Client: The target is a DUF5348 domain-containing protein from Paenibacillaceae: MRKNAFLTYDPSKDQWGVKLRGRWYRMSCGERFGLKIGRTYVGCRLELDTTWYVELPDNTRFILHPRSAYSVSVEA

The starting nanobody, numbered sequentially, is: DVQLVESGGGLVQAGGSLRLSCAASGFTFSDYQMYWGRQAPGKGREWVSGITGDGDATAYASSVKGRFTISRDNAKNTLYLQMNNLKPEDTALYYCVKDGYPDEGDPYGGDGYDYWGQGTQVTVSS

Computed backbone of the complex, before any changes:
């Protein structure tokens, strides 16, 4: 089931994750979710190279900044 | 119709506090993620803080983390922003925002458009 959430960074573990139903879940590289860009949720895939980013459907890299939070839509 | 009415803005000295409220109607409030946005003079709109429909998760822009607290009362259809340790750079028109998609299930249950209120002015003097 689809659920809106916030993607946040844990610097102590170098992980991104979401809080769902009171519990924080790590997002793995290769995991797909929707990223809110403007008014819409755009399907993307979490990746790590020299920095964390998501790959958008047009193969653009959207760099994730560790101090930012992002609105996302995930399958829960 | 979706209505979002912000209140609680005003003039405050640096270091002070304000509590913003947003009265929501025209939709099932608890089904939707809500946001506070702001627009400083001569600048674009900035996302400030968000909260999921059930209130389980919150997130903050780095510029306000630790100083601002978002909350909601789903029984009163009201969104809140507690702003502490205010700084002149927090001066802005603050908007209550409804996400266009329901928090869970079928994304087509909403109309896909974010709704913005009229805003409430916060002015922080040095």
């Amino acid at each position: 089931m689809r659920k809106n959430a916030f993607l946040t960074y844990d610097p102590s573990k170098d992980q991104w994750g979401v809080k769902l139903r009171g519990r924080w879940y790590r997002m793995s590289c290769g995991e797909r979710f929707g990223l809110k860009i403007g008014r819409t949720y755009v399907g993307c895939r979490l990746e790590l190279d020299t920095t964390w980013y998501v790959e958008l459907p047009d193969n653009t890299r959207f760099i994730l900044h560790p101090r930012s939070a992002y609105s996302v839509s995930v399958e829960a | 119709d979706v209505q979002l009415v912000e209140s609680g803005g005003g003039l405050v000295q640096a270091g002070g506090s304000l509590r913003l409220s947003c009265a929501a109607s025209g939709f099932t409030f608890s089904d939707y993620q809500m946001y506070w946005g702001r627009q400083a003079p001569g600048k674009g709109r900035e996302w400030v803080s968000g909260i999921t429909g059930d209130g389980d998760a919150t997130a903050y822009a780095s510029s306000v983390k630790g100083r601002f607290t978002i909350s909601r009362d789903n029984a009163k259809n009201t969104l809140y922003l507690q702003m502490n340790n205010l700084k002149p750079e927090d001066t802005a028109l603050y908007y209550c925002v409804k996400d266009g998609y329901p928090d869970e299930g079928d994304p087509y249950g909403g109309d896909g458009y974010d709704y913005w209120g009229q805003g409430t002015q916060v002015t922080v003097s040095s």

Consultant: Both the structures and the binding effects are computed, and none has been checked by experiment.

Client: What's the binding outcome of Gln33→Leu/Pro107→Tyr? In CDR1, Gln33 touches target Phe6 and hydrogen-bonds to Ser71; in CDR3, Pro107 rests against target Arg2.

Consultant: A large predicted improvement, making this the working design. Leu33 keeps only the Phe6 contact, while Tyr107 touches Arg2 and hydrogen-bonds to target Glu75. Target Lys3 trades salt bridges with binder Asp54 and Glu104 for one with Asp103. A greasier neighbor for Phe6 and tyrosine's reach may both help.

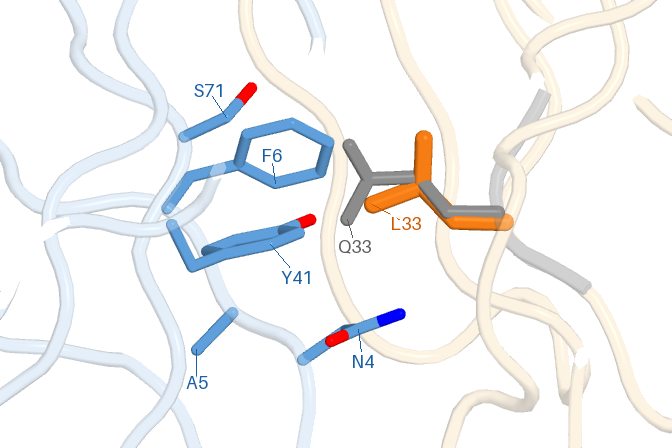
Gln33→Leu, old side chain gray and new orange, with target Phe6 and Ser71 in blue. Only one of the repeated predictions is pictured each time, with dashes for its possible hydrogen bonds; a bond that most other predictions lack is treated as absent in the text.

Client: What happens to binding with Thr52→Ser/Asp114→Glu? Thr52 in CDR2 touches target Phe6, and Asp114 in CDR3 salt-bridges target Lys36.

Consultant: Predicted binding deteriorates sharply, and no reliable complex emerges. Losing a methyl beside Phe6 or lengthening the acid could spoil the fit.

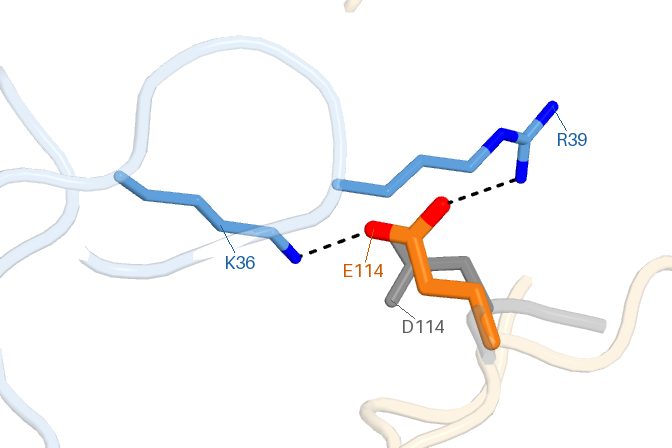
Asp114→Glu with target Lys36 and Arg39.

Client: Will the target be bound less tightly after Leu33→Phe/Tyr35→Asn? In CDR1, Leu33 meets target Phe6 and Tyr35 grazes target Lys36.

Consultant: Yes, far less tightly in the prediction, with the binder's placement uncertain. A rigid ring may be too bulky beside Phe6, though shrinking Tyr35 could also matter.

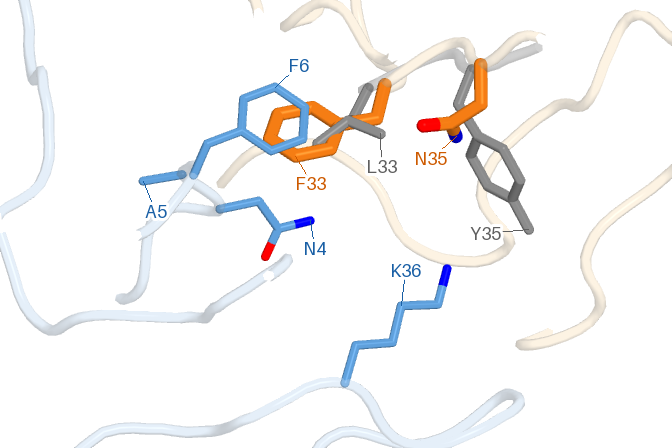
Leu33→Phe/Tyr35→Asn with target Phe6 and Lys36.

Client: What's the outcome of Leu33→Met/Glu104→Ser? Leu33 lies against target Phe6; Glu104 in CDR3 touches target Lys3 and pairs with Arg21.

Consultant: A predicted reduction. Met33 contacts target Asn4, Ala5 and Phe6, and Ser104 keeps Lys3 but loses the salt bridge. Hydrogen bonds from binder Asp99 to target Tyr41 and binder Tyr101 to target Asn4 disappear, perhaps outweighing the added packing.

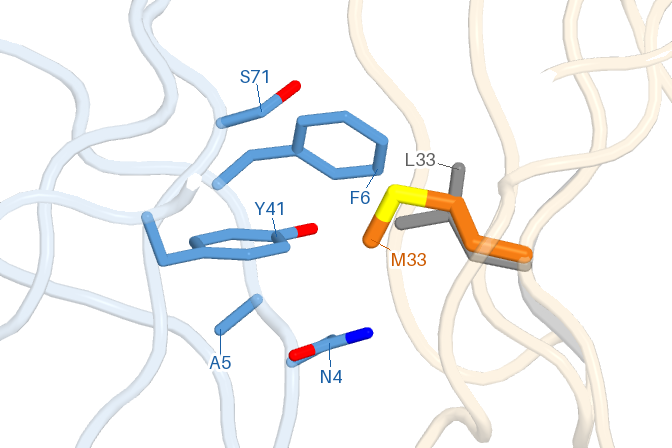
Leu33→Met with target Asn4, Ala5 and Phe6.

Client: What happens when CDR3 carries Tyr101→His/Glu104→Asp? Tyr101 leans on target Tyr41 and bonds through its backbone to Asn4; Glu104 meets target Lys3 and Arg21.

Consultant: Binding is expected to fall steeply. Both side chains shorten, but without a dependable structure the cause is unclear.

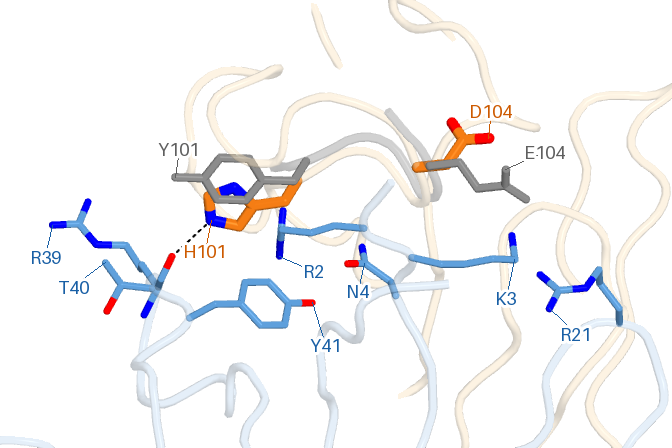
Tyr101→His/Glu104→Asp with target Lys3, Asn4, Arg21 and Tyr41.

Client: Will binding be looser after Asp56→Glu/Asp114→Asn? Asp56 in CDR2 hydrogen-bonds to target Lys19 and the backbone of Arg21 and Gly22; Asp114 pairs with target Lys36.

Consultant: Yes, much looser as modeled, with no settled arrangement. Glutamate may overshoot those backbone bonds, and asparagine lacks the charge for a salt bridge.

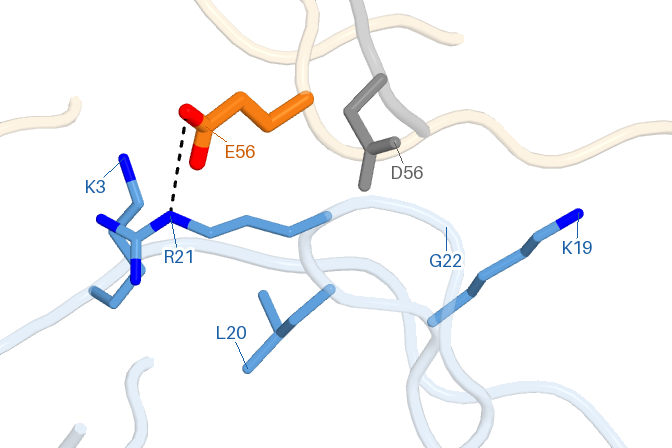
Asp56→Glu with target Lys19, Arg21 and Gly22.

Client: What comes of Ala59→Gln/Tyr113→Asn? Ala59 in CDR2 touches target Phe6, and Tyr113 in CDR3 lies against target Arg39.

Consultant: A large computed reduction, leaving no trustworthy contacts. Glutamine may crowd Phe6, although this mutant cannot separate the edits.

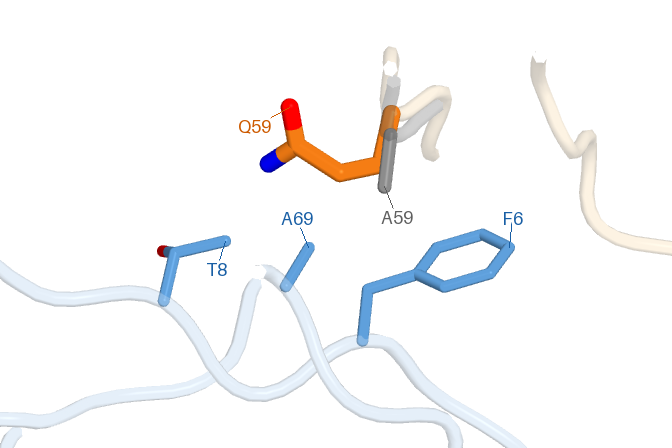
Ala59→Gln with target Phe6, Thr8 and Ala69.

Client: What happens with Thr58→Glu/Asp99→Thr/Tyr113→Ile? Thr58 in CDR2 brushes target Phe6, and Tyr113 meets target Arg39. Asp99 in CDR3 salt-bridges target Lys36 and hydrogen-bonds to Asn4 and Tyr41.

Consultant: Modeled binding deteriorates badly, and the binder cannot be placed reliably. Removing the well-connected Asp99 carboxylate is a plausible cause.

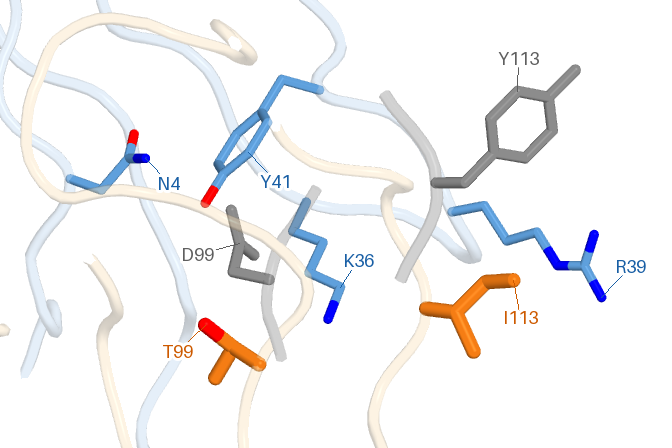
Asp99→Thr/Tyr113→Ile with target Asn4, Lys36, Arg39 and Tyr41.

Client: Will the target be held less tightly after Tyr101→Thr/Asp111→Asn? Tyr101 contacts target Asn4 and Tyr41; Asp111, also in CDR3, has no lasting target contact.

Consultant: No, more tightly by prediction, and this becomes the working design. Thr101 keeps both contacts, so the ring seems dispensable. Asn111 still has no steady partner, while binder Tyr113 gains a hydrogen bond to target Arg39. Either edit might help the loop settle.

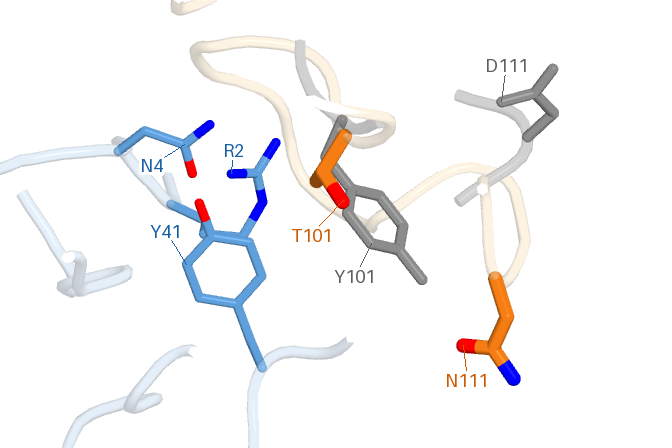
Tyr101→Thr/Asp111→Asn with target Arg2, Asn4 and Tyr41.

Client: What's the outcome of Thr101→Tyr/Tyr107→Pro, restoring two starting residues? Thr101 contacts target Asn4 and Tyr41, and Tyr107 now only skims target Arg2.

Consultant: A predicted reduction. Both positions keep their contacts, and binder Asp103 even gains a hydrogen bond to target Asn4, so the contacts don't explain it.

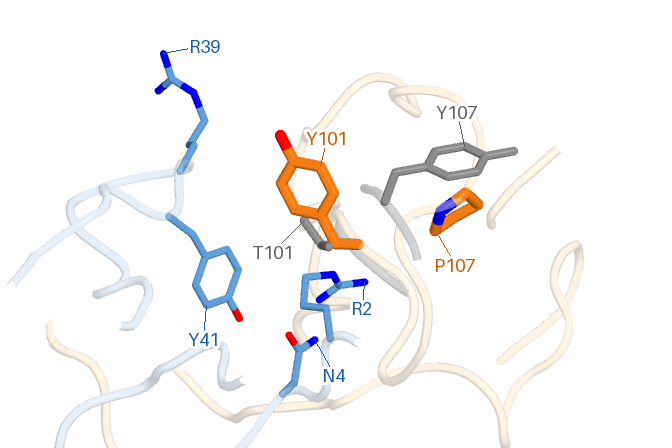
Thr101→Tyr/Tyr107→Pro with target Arg2, Asn4 and Tyr41.

Client: How does binding respond to Thr52→Ile/Asp99→Ala? Thr52 touches target Phe6; Asp99 holds target Lys36 and Tyr41.

Consultant: It is predicted to weaken greatly, with no credible complex. Alanine cannot make aspartate's polar bonds, and isoleucine may be too large beside Phe6.

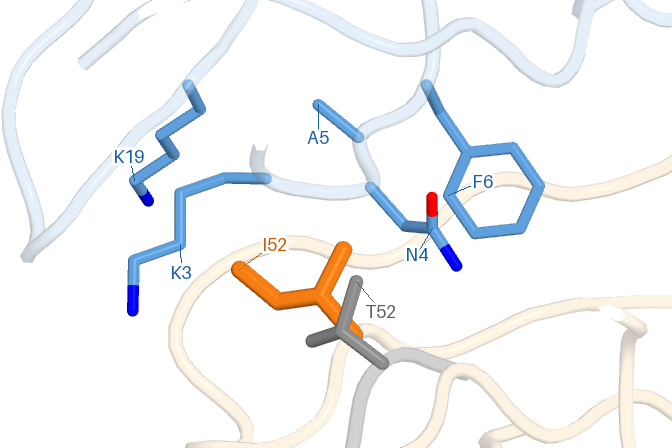
Thr52→Ile with target Asn4, Phe6 and Lys19.

Client: Will binding weaken after Asp103→Asn/Asp114→Ser? Asp103 in CDR3 salt-bridges target Lys3 and pairs backbones with Asn4; Asp114 bridges to target Lys36.

Consultant: Yes, greatly, in the model. The binder shifts: Asn103 grazes target Ser68, Ser114 has no steady partner, and Asp56 loses its hydrogen bonds. New contacts from binder Tyr35 and Thr52 don't compensate. One or both charges probably hold the original orientation.

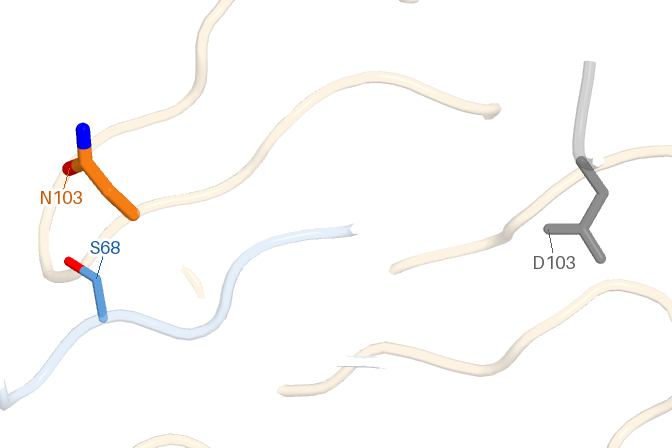
Asp103→Asn with target Ser68, the old binder laid onto the new pose.

Client: What results from Asp103→Glu/Gly105→Leu/Tyr108→Met in CDR3? Asp103 holds target Lys3 and Asn4, Gly105 pairs backbones with target Arg2, and Tyr108 touches target Arg2 and Ser73.

Consultant: A large predicted reduction, with the geometry unresolved. A longer acid or the loss of glycine's flexibility could disrupt the backbone pairing.

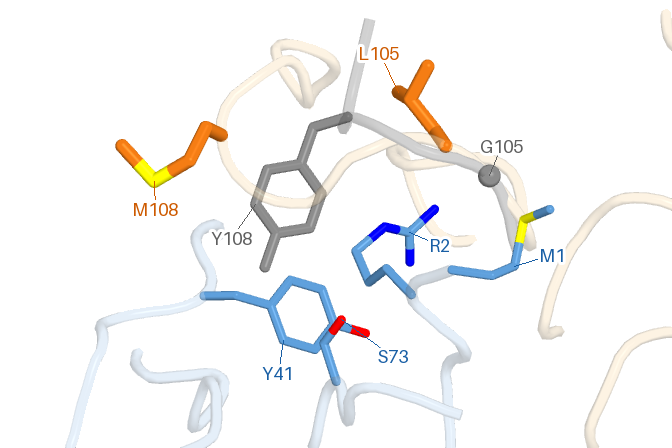
Gly105→Leu/Tyr108→Met laid onto the earlier design's pose, with target Arg2 and Ser73.

Client: What happens with Thr52→Ala/Pro102→Glu/Asp106→Met? Thr52 meets target Phe6. In CDR3, Pro102's backbone bonds to target Arg2 and Asn4, and Asp106 brushes target Met1.

Consultant: Computed binding drops sharply, and no convincing placement remains. Proline may preshape the loop, and alanine offers Phe6 less surface.

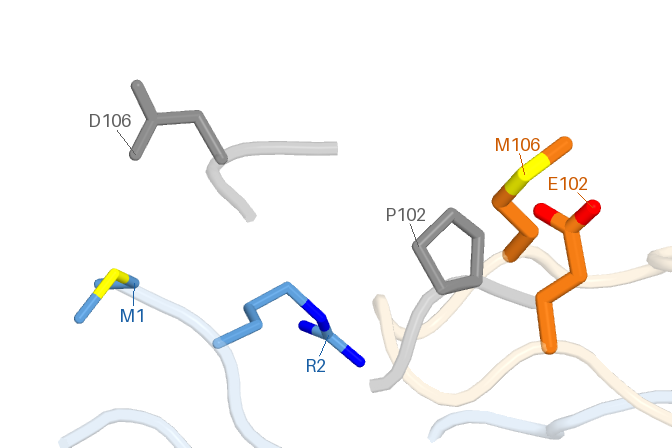
Pro102→Glu/Asp106→Met with target Met1 and Arg2.

Client: Will the grip loosen after Thr52→Ser/Glu104→Pro? These touch target Phe6 and Lys3, respectively.

Consultant: Yes, it is expected to be far looser, with no well-defined complex. Proline could distort the loop, but Ser52 has appeared in another poor mutant, so either may be responsible.

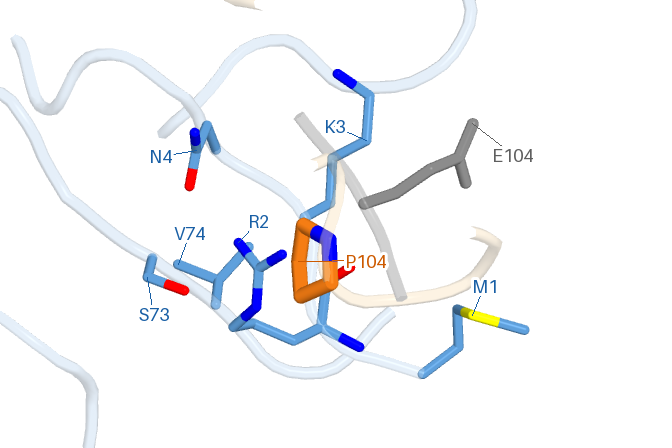
Glu104→Pro laid onto the earlier design's pose, with target Arg2, Lys3 and Asn4.

Client: What's the outcome of Glu104→Tyr/Tyr108→Gly/Tyr113→Asp? Glu104 touches target Lys3, Tyr108 meets target Arg2 and Ser73, and Tyr113 lies against target Arg39 with a hydrogen bond.

Consultant: A predicted improvement, and all three join the working design. Tyr104 covers target Met1 and Lys3, Gly108 makes no steady contact, and Asp113 only skims Arg39. Binder Tyr107 re-engages target Arg2 and Glu75, and binder Leu33 reaches target Asn4. Added aromatic packing or a freer loop could explain the gain.

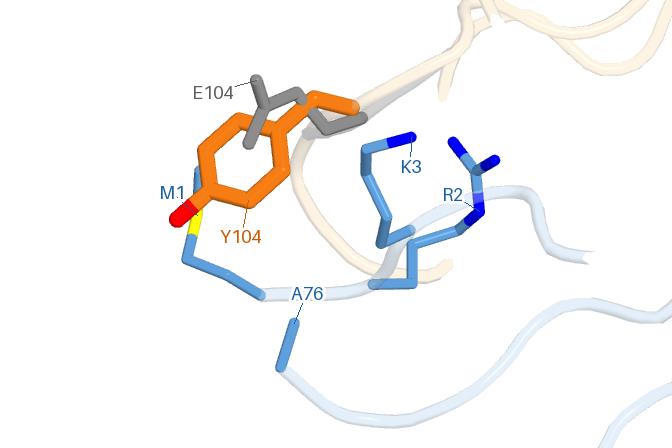
Glu104→Tyr with target Met1 and Lys3.

Client: What happens with Asp103→Gly/Tyr107→Pro? Asp103 holds target Lys3 and Asn4; Tyr107 touches target Met1 and Arg2 and hydrogen-bonds to Glu75.

Consultant: Predicted binding deteriorates severely, leaving the binder's position uncertain. Losing both the salt bridge and the ring probably unfastens CDR3.

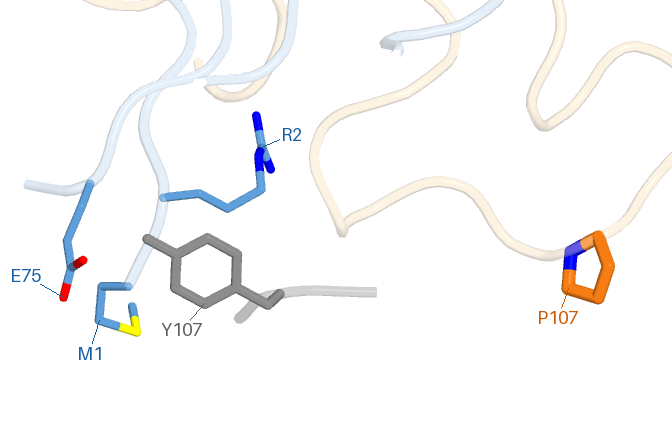
Tyr107→Pro laid onto the earlier design's pose, with target Met1, Arg2 and Glu75.

Client: Which design comes out best?

Consultant: The one carrying Gln33→Leu/Tyr101→Thr/Glu104→Tyr/Pro107→Tyr/Tyr108→Gly/Asp111→Asn/Tyr113→Asp, with a confidently modeled interface and far better predicted binding than the start: DVQLVESGGGLVQAGGSLRLSCAASGFTFSDYLMYWGRQAPGKGREWVSGITGDGDATAYASSVKGRFTISRDNAKNTLYLQMNNLKPEDTALYYCVKDGTPDYGDYGGGNGDDYWGQGTQVTVSS

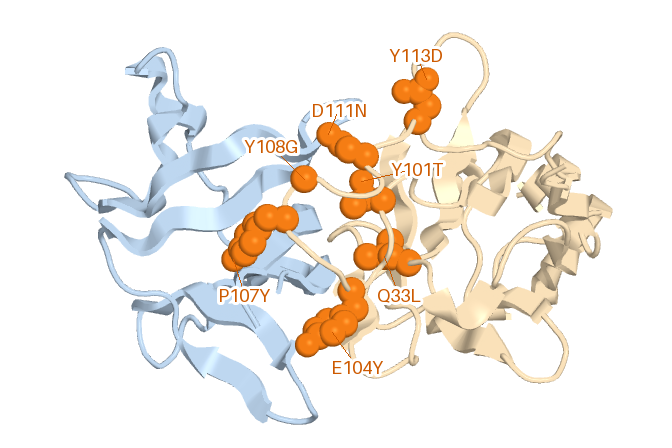
The final complex, target pale blue and binder pale orange, with changed side chains as orange spheres.

Client: What does this target want from a binder?

Consultant: The predictions favor aspartates facing its basic surface: binder Asp99 and Asp114 at target Lys36, Asp103 at target Lys3, and Asp56 at the target's Arg21–Gly22 backbone. Around target Phe6, they favor binder Leu33, Thr52 and Ala59, modest side chains offering nonpolar surface, alongside framework Trp47.

In CDR3, they favor backbone bonds from Thr101, Pro102, Asp103 and Gly105 to the target strand holding Arg2 and Asn4, with binder Tyr104 and Tyr107 covering the target's N-terminus. Rings at binder positions 101, 108 and 113 appear dispensable.

They argue against neutralizing or lengthening those aspartates, resizing the residues around Phe6, or putting proline at binder position 104 or 107. Every mutant combines edits, so each single-position preference remains an inference.